User: How can a nanobody grip a mostly helical site where greasy phenylalanine and leucine side chains lie among acids, amides and hydroxyls?

Reply: It has to cover the nonpolar surface without burying polar groups unpartnered. Here the site belongs to ATP synthase subunit delta from Calditrichota. All the structures and binding effects that follow are computed, not measured.

User: These are the sequences, each numbered sequentially rather than by an antibody scheme.

Target: MSRVSKRYAKALFALSEETGKLDGVAADMEQLGETLRKSGDFFDFIKNPLISINEKEQTLDTLFKASLQGITLDFLHLLCRKKRLNVLDDIVDDFAVLMMEHRHQLKAEIVSAQPLDAAQADAIKKRLQELYGKEVLVSLKEDVGLIGGFRVFINGQVIDNSIRYQLNKLKEQLVA

Starting nanobody: EVQLVESGGGLVQAGGSLRLSCVASGITFSSFASAWYRQPPGNERDWVATILGKFKTYADSVKGRFTVSRDNAKNTLYLQMNSLEPEDTATYYCWDASNKIWGQGTLVTVSS

Computed backbone of the complex, before any changes:
Amino acid sequence: MSRVSKRYAKALFALSEETGKLDGVAADMEQLGETLRKSGDFFDFIKNPLISINEKEQTLDTLFKASLQGITLDFLHLLCRKKRLNVLDDIVDDFAVLMMEHRHQLKAEIVSAQPLDAAQADAIKKRLQELYGKEVLVSLKEDVGLIGGFRVFINGQVIDNSIRYQLNKLKEQLVA
Amino acid sequence: EVQLVESGGGLVQAGGSLRLSCVASGITFSSFASAWYRQPPGNERDWVATILGKFKTYADSVKGRFTVSRDNAKNTLYLQMNSLEPEDTATYYCWDASNKIWGQGTLVTVSS
């Protein structure tokens, strides 16, 4: 993450908080992040320095005017005028970190040998929330190479074969 | 002279299909974004679809029925309209991001 992207993310976050639009802007930034991941053409577009400021602004308008909040679209126009649209991907990531800090949230990835249904995922989430004392946002991943059970990646750590008395309670609930 | 020329409009019954074309002359379509808009009788111009390379977005009212495409070799933007409804009746315009210009429009009338 660059120092420039952090400054823009903090500025947008502060403005969005002051105006009561933080949740709406957060949803918009998630949409932009998804677009960047799904579309190589959009990613290449934001990285191309040869596209004029006017063309960048017009393209963003026709792509997003119907779906983004005005404050978010105005922010994208500001990035164009400051010649910083090329770091939008970093800004999206930095904004997500600020939102998680604001909401006192942790992100957890659950990797399992077999698909987990919604009830199983929710049970693991609730146990992790008890363990860490914070809201936990869960993403699920299947890894058929994993020999039985599941692994949890949370707070920069891996829970595999180690926190068994907390996870044993959780496993008992999933099997019941 | 720089212009966008739409064609392919006409009268069609509900459930029918039309393909609109927009040919650019005097300019090349932007390598980035092109779009279709429409103006229903007595109403404001509404966004329909946008294309950026292979990335395409659509208004909710036309998703699954309309497909935008672009042929850069022919300098032509297309709108394939399927399962047309009377509410799709409008003058359809193409638009190009790099030149901020509109075509003259092509009228589509969908009868019930």
């Amino acid at each position: 993450m660059s120092r420039v992207s952090k400054r823009y993310a903090k500025a947008l976050f502060a403005l969005s908080e002051e105006t009561g639009k933080l949740d709406g802007v957060a949803a918009d930034m998630e949409q932009l992040g998804e677009t960047l991941r799904k579309s190589g053409d959009f990613f290449d577009f934001i990285k191309n320095p040869l596209i004029s400021i006017n063309e960048k602004e017009q393209t963003l308008d026709t792509l997003f005017k119907a779906s983004l909040q005005g404050i978010t679209l105005d922010f994208l126009h500001l990035l164009c005028r400051k010649k910083r649209l090329n770091v939008l991907d970093d800004i999206v990531d930095d904004f997500a970190v600020l939102m998680m800090e604001h909401r006192h949230q942790l992100k957890a990835e659950i990797v399992s040998a077999q698909p987990l249904d919604a009830a199983q995922a929710d049970a693991i989430k609730k146990r992790l929330q008890e363990l860490y004392g914070k809201e936990v946002l869960v993403s699920l991943k299947e890894d058929v190479g994993l020999i039985g059970g599941f692994r949890v990646f949370i707070n920069g750590q891996v829970i595999d074969n180690s926190i068994r008395y907390q996870l044993n309670k959780l496993k008992e609930q999933l099997v019941a | 002279e720089v212009q966008l020329v739409e064609s392919g409009g006409g009268l069609v019954q509900a459930g029918g299909s039309l393909r609109l074309s927009c040919v650019a002359s005097g300019i090349t379509f932007s390598s980035f974004a092109s779009a279709w808009y429409r103006q229903p009788p007595g109403n404001e111009r509404d966004w329909v679809a946008t294309i950026l390379g292979k990335f395409k977005t659509y208004a909710d009212s036309v998703k699954g029925r309309f497909t935008v495409s672009r042929d850069n070799a022919k300098n032509t933007l297309y709108l394939q309209m399927n399962s047309l409804e009377p509410e799709d009746t409008a003058t359809y315009y193409c638009w190009d991001a790099s030149n901020k210009i509109w075509g003259q429009g092509t009228l589509v009338t969908v009868s019930s």

Every swap is in the binder, and each mutant is built on and compared with the running best. What does glycine 53 to phenylalanine do? This CDR2 glycine grazes target Asp41.

Reply: It ranks far lower, with no reliable binding pose. The loop may need glycine's flexibility or small size.

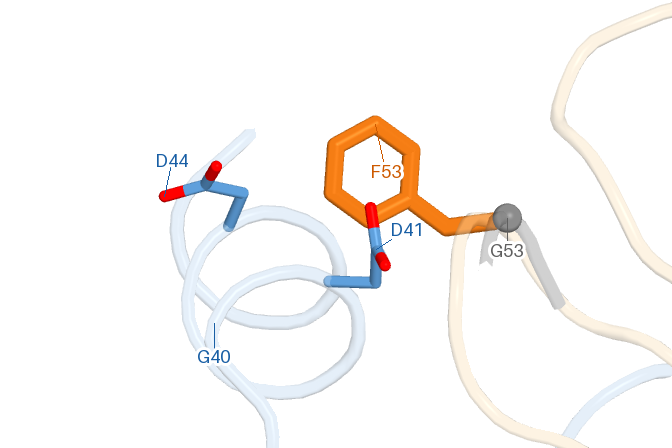
Glycine 53 to phenylalanine, overlaid on the earlier pose near target Gly40, Asp41 and Asp44, with the old side chain gray, the new orange and target residues blue. In every panel, a dashed line is a polar contact in that particular model; the text counts only contacts that most of the models share.

User: What about threonine 50 to tyrosine, glycine 53 to histidine and tryptophan 95 to leucine together? Thr50 in CDR2 hydrogen-bonds to target Thr62 and touches Leu63; Trp95 in CDR3 rests on target Gln58 and Thr62.

Reply: The calculation strongly disfavors them, and no dependable pose emerges. Losing Thr50's hydrogen bonds could matter, but no single swap can be blamed.

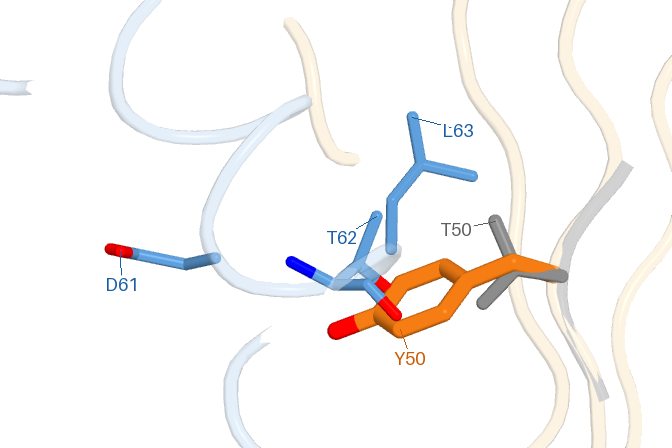
Threonine 50 to tyrosine, overlaid on the earlier pose beside target Asp61, Thr62 and Leu63.

User: And serine 98 to arginine? The CDR3 serine brushes target Glu55.

Reply: This mutant ranks lower. Opposite charges might attract, but the pose is too uncertain for contacts to explain the result.

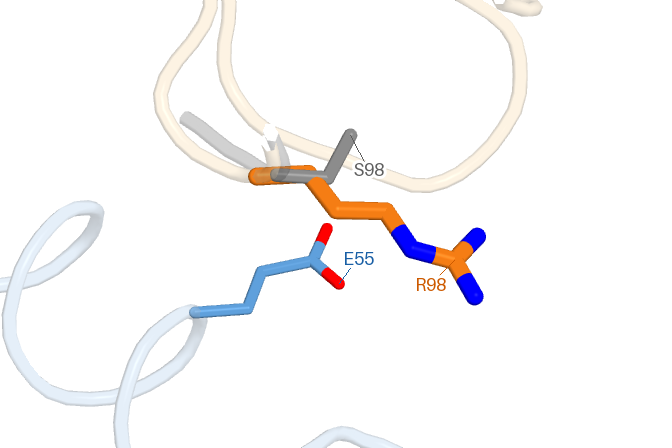
Serine 98 to arginine, overlaid on the earlier pose near target Glu55.

User: Leu52 in CDR2 nestles against target Asp41, Phe42, Phe45 and Leu63. How does leucine 52 to phenylalanine fare?

Reply: It is predicted to be harmful. The placement becomes unreliable, suggesting that this patch is sensitive to shape as well as greasiness.

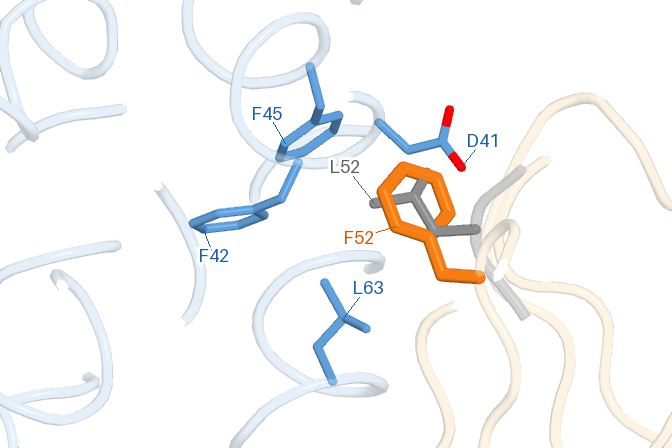
Leucine 52 to phenylalanine beside target Asp41, Phe42, Phe45 and Leu63.

User: Suppose we combine leucine 52 to aspartate, threonine 57 to proline and alanine 97 to valine? Thr57 in CDR2 skims target Leu63; Ala97 in CDR3 skims target Glu55, Gln58 and Thr59.

Reply: The combination ranks much lower, without a trustworthy pose. An acid facing the target's phenylalanines and Asp41 is a plausible cause, though any of the three could contribute.

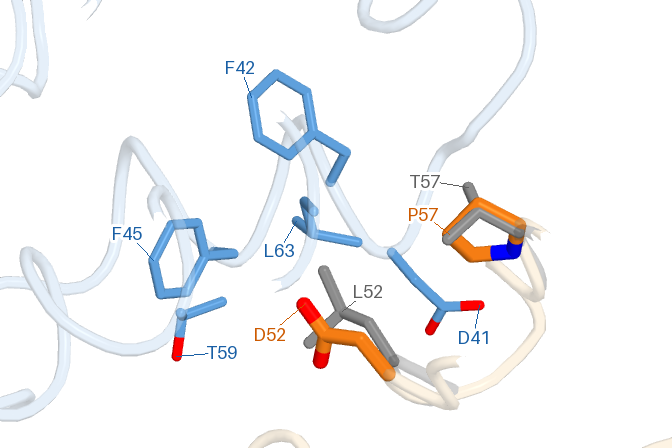
Leucine 52 to aspartate and threonine 57 to proline, overlaid on the earlier pose by target Asp41, Phe42, Phe45, Thr59 and Leu63.

User: How about phenylalanine 55 to leucine? This CDR2 ring lies against target Thr35, Ser39 and Leu63.

Reply: The calculation favors it, making it the running best. Leu55 keeps target Thr35 and Leu63 and reaches Phe42, while binder Trp47 gains contact with target Thr62. The smaller, branched side chain probably fits more snugly.

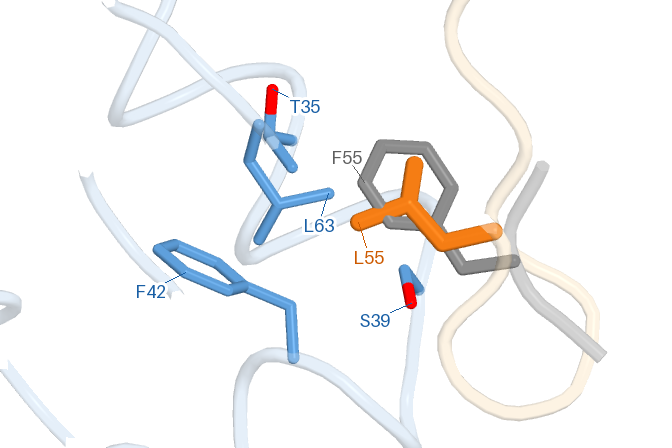
Phenylalanine 55 to leucine among target Thr35, Ser39, Phe42 and Leu63.

User: With those contacts in place, what does leucine 55 to tyrosine do?

Reply: It is predicted to be very harmful. The nanobody sits differently, with Tyr55 touching target Thr62 and Leu63 and hydrogen-bonding to the latter's backbone. That bond apparently cannot make up for the lost fit.

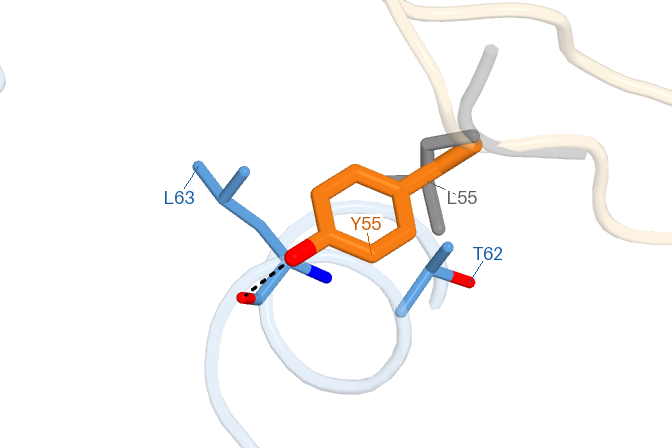
Leucine 55 to tyrosine, with the old binder overlaid on the new pose by target Thr62 and Leu63.

User: Lys100 in CDR3 leans on target Gln58. What happens with lysine 100 to leucine?

Reply: The mutant ranks higher and becomes the running best. Leu100 touches target Asn54, Glu55 and Gln58. Even polar residues have carbon stems, which leucine may cover without the cost of burying a charge.

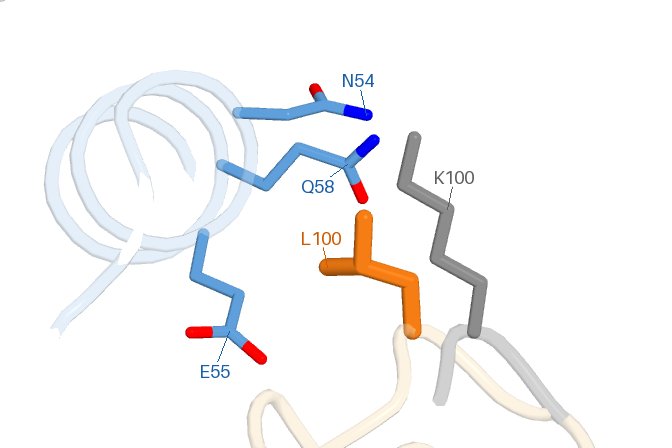
Lysine 100 to leucine against target Asn54, Glu55 and Gln58.

User: And serine 98 to phenylalanine, where the serine just reaches target Glu55?

Reply: That is heavily disfavored by the calculation. No convincing pose remains; a nonpolar ring may be a poor neighbor for the carboxylate.

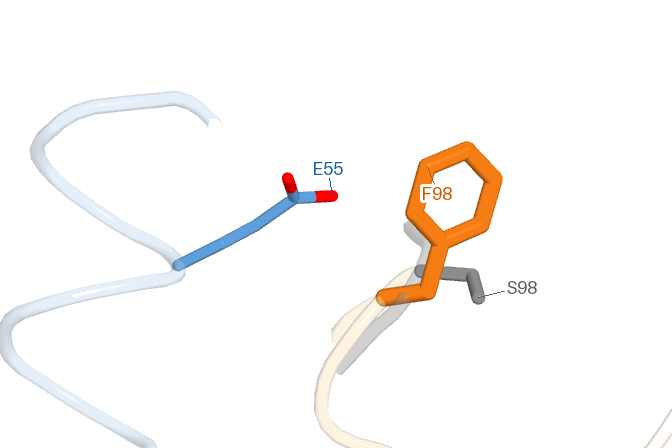
Serine 98 to phenylalanine near target Glu55.

User: Ala33 in CDR1 sits against target Thr59. What about alanine 33 to proline?

Reply: It ranks far lower, and the pose is uncertain. Proline removes a backbone hydrogen-bond donor and may distort the binder at this close contact.

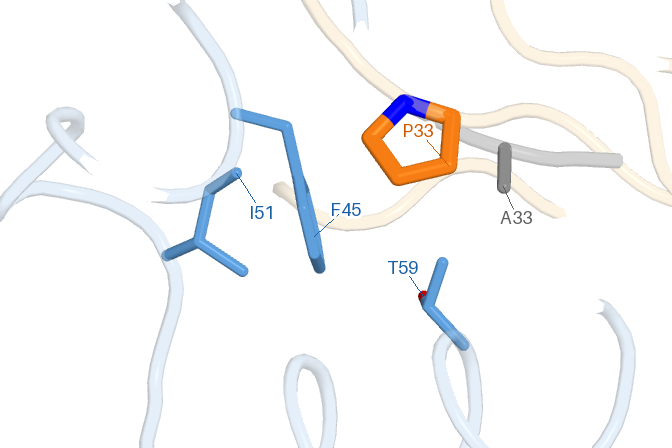
Alanine 33 to proline near target Phe45, Ile51 and Thr59.

User: What of asparagine 99 to threonine? The CDR3 asparagine has only a glancing contact with target Glu55.

Reply: It is predicted to be harmless, ranking about level, and is not kept. Thr99 makes no lasting contact and binder Leu100 loses target Glu55, so neither contact seems crucial.

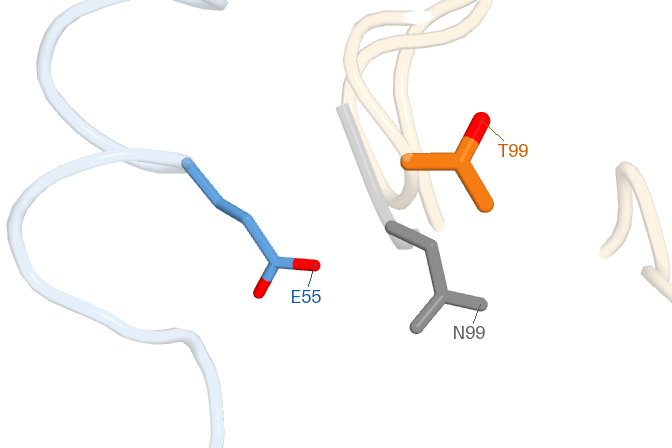
Asparagine 99 to threonine near target Glu55.

User: Take glycine 53 to valine, leucine 55 to lysine and serine 98 to glycine together. Gly53 and Ser98 graze target Asp41 and Glu55 respectively; Leu55 here touches target Thr35, Ser39 and Leu63.

Reply: The calculation strongly disfavors this mutant, and gives no secure pose. Crowding the loop or putting charge on nonpolar surface could each be responsible.

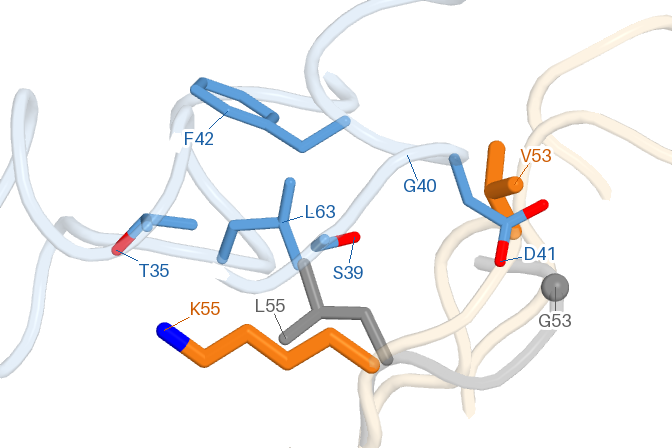
Leucine 55 to lysine and glycine 53 to valine, overlaid on the earlier pose by target Thr35, Ser39, Gly40, Asp41, Phe42 and Leu63.

User: How does glycine 53 to aspartate do alone, beside target Asp41?

Reply: It ranks much lower, with no reliable placement. The acids may repel, but uncharged phenylalanine also fares poorly, pointing to the loss of glycine itself.

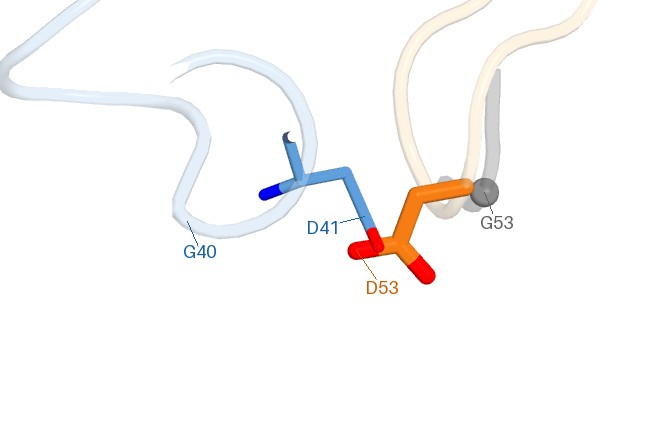
Glycine 53 to aspartate, overlaid on the earlier pose near target Gly40 and Asp41.

User: What about serine 98 to arginine on the present running best? The serine still brushes target Glu55.

Reply: Now it is predicted to be helpful, and it is carried forward. Arg98 lies against target Glu55, while binder Phe32 loses target Ile51 and binder Leu100 loses Glu55. The background now has Leu55 and Leu100; removing the nearby lysine may let arginine pair with the acid, though that cause isn't isolated.

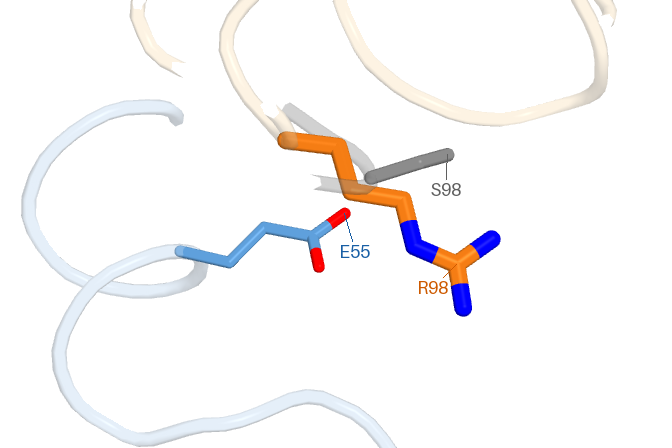
Serine 98 to arginine beside target Glu55.

User: And glycine 53 to methionine, at that light contact with target Asp41?

Reply: This ranks far lower. Met53 presses on target Asp41, while binder Leu52 trades Asp41 for target Leu63. Even a flexible side chain seems to disturb the loop's seating.

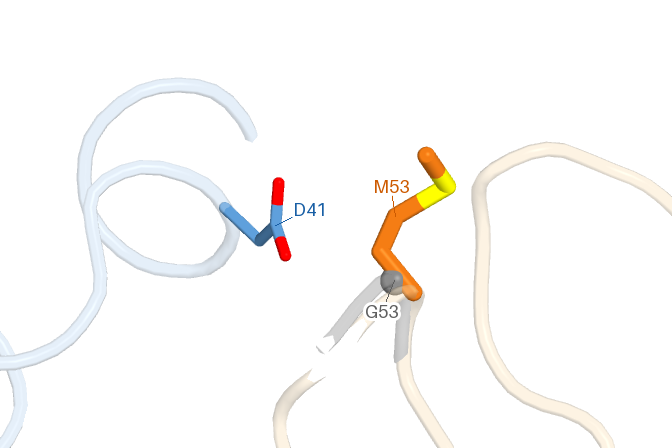
Glycine 53 to methionine beside target Asp41.

User: Consider serine 34 to methionine, lysine 56 to isoleucine and threonine 57 to glutamine. Ser34 in CDR1 and Lys56 in CDR2 have no persistent target contact; Thr57 skims target Thr62 and Leu63.

Reply: The trio is favored by the calculation, and all three join the running best. Met34 and Ile56 make no lasting target contact, and Gln57 only brushes target Leu63 and Phe64. The contacts don't explain the gain, and no swap can be credited alone.

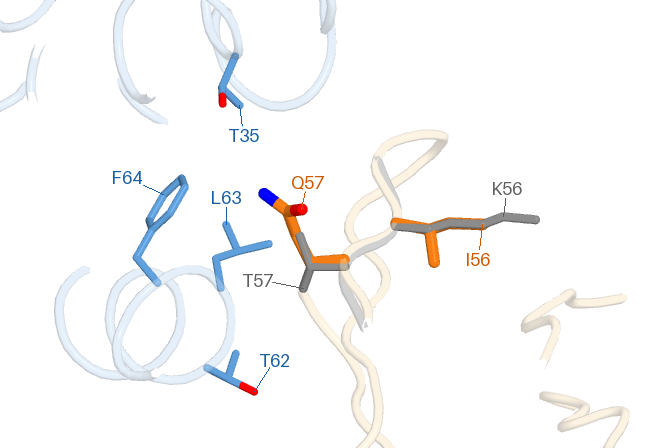
Threonine 57 to glutamine and lysine 56 to isoleucine near target Thr35, Thr62, Leu63 and Phe64.

User: Leu52 now rests on target Asp41, Phe42 and Phe45. What does leucine 52 to threonine do?

Reply: It is predicted to be very harmful, leaving no dependable pose. Shorter and more polar, threonine probably covers the rings poorly.

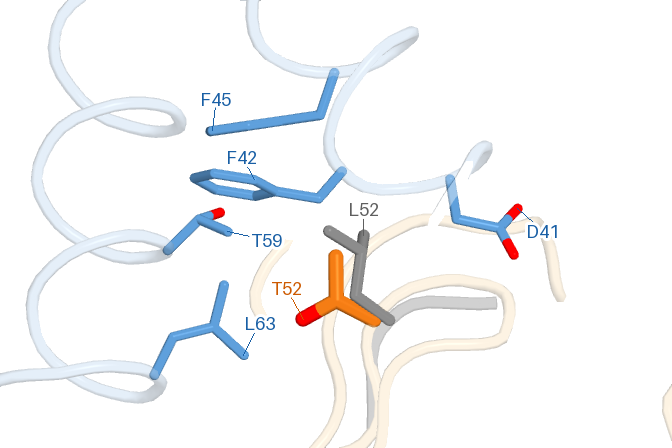
Leucine 52 to threonine, overlaid on the earlier pose by target Asp41, Phe42, Phe45, Thr59 and Leu63.

User: And alanine 97 to asparagine? The alanine lightly touches target Glu55, Gln58 and Thr59.

Reply: The mutant ranks much lower. Asn97 hydrogen-bonds to target Thr62, but binder Tyr37 and Thr50 each lose a hydrogen bond to that residue, and binder Trp95 loses target Gln58. The new bond seems to displace a better network.

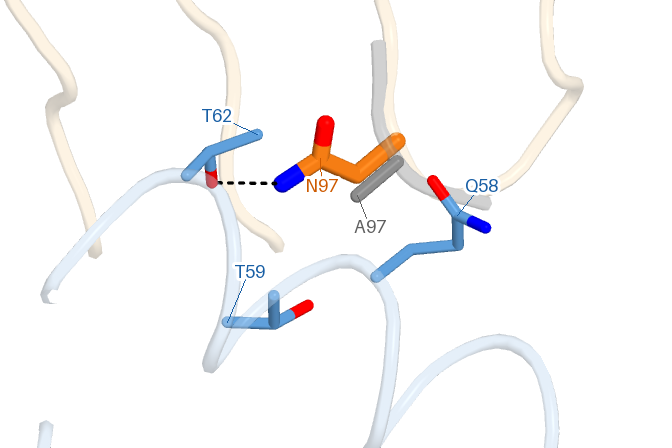
Alanine 97 to asparagine near target Gln58, Thr59 and Thr62.

User: Which design is best overall?

Reply: The one carrying Met34, Leu55, Ile56, Gln57, Arg98 and Leu100. It ranks far higher than the start, with a confidently predicted interface.

Final nanobody: EVQLVESGGGLVQAGGSLRLSCVASGITFSSFAMAWYRQPPGNERDWVATILGKLIQYADSVKGRFTVSRDNAKNTLYLQMNSLEPEDTATYYCWDARNLIWGQGTLVTVSS

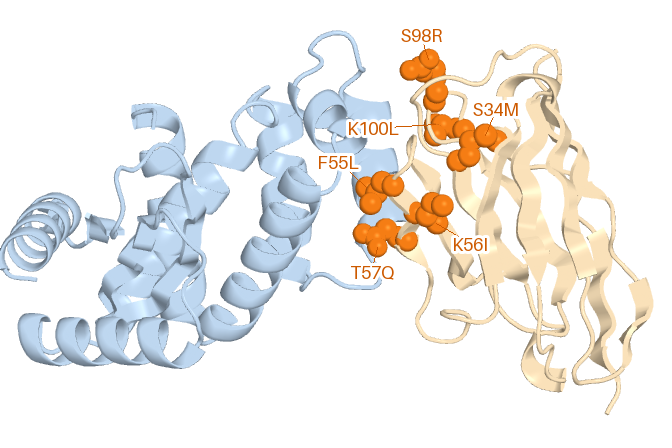
The final complex, with the target pale blue, the binder pale orange and side chains that differ from the start as orange spheres.

User: So what does this target want from a binder?

Reply: The predictions favor leucines at binder positions 52 and 55, covering the patch around target Phe42, Phe45 and Leu63. Between them, the loop keeps Gly53, and Lys54's backbone hydrogen-bonds to target Asp41.

Target Thr62 is the polar hub, hydrogen-bonded by binder Tyr37, Trp47 and Thr50. Small alanines suit binder positions 33 and 97, near target Thr59. Binder Trp95 and Leu100 cover target Gln58, and binder Arg98 forms a salt bridge with target Glu55, though arginine is favored only with Leu55 and Leu100 already present.

The predictions argue against replacing Gly53 or Leu52, against rings at 55 or 98, against proline at 33, and against adding a hydrogen bond at the expense of those already holding target Thr62.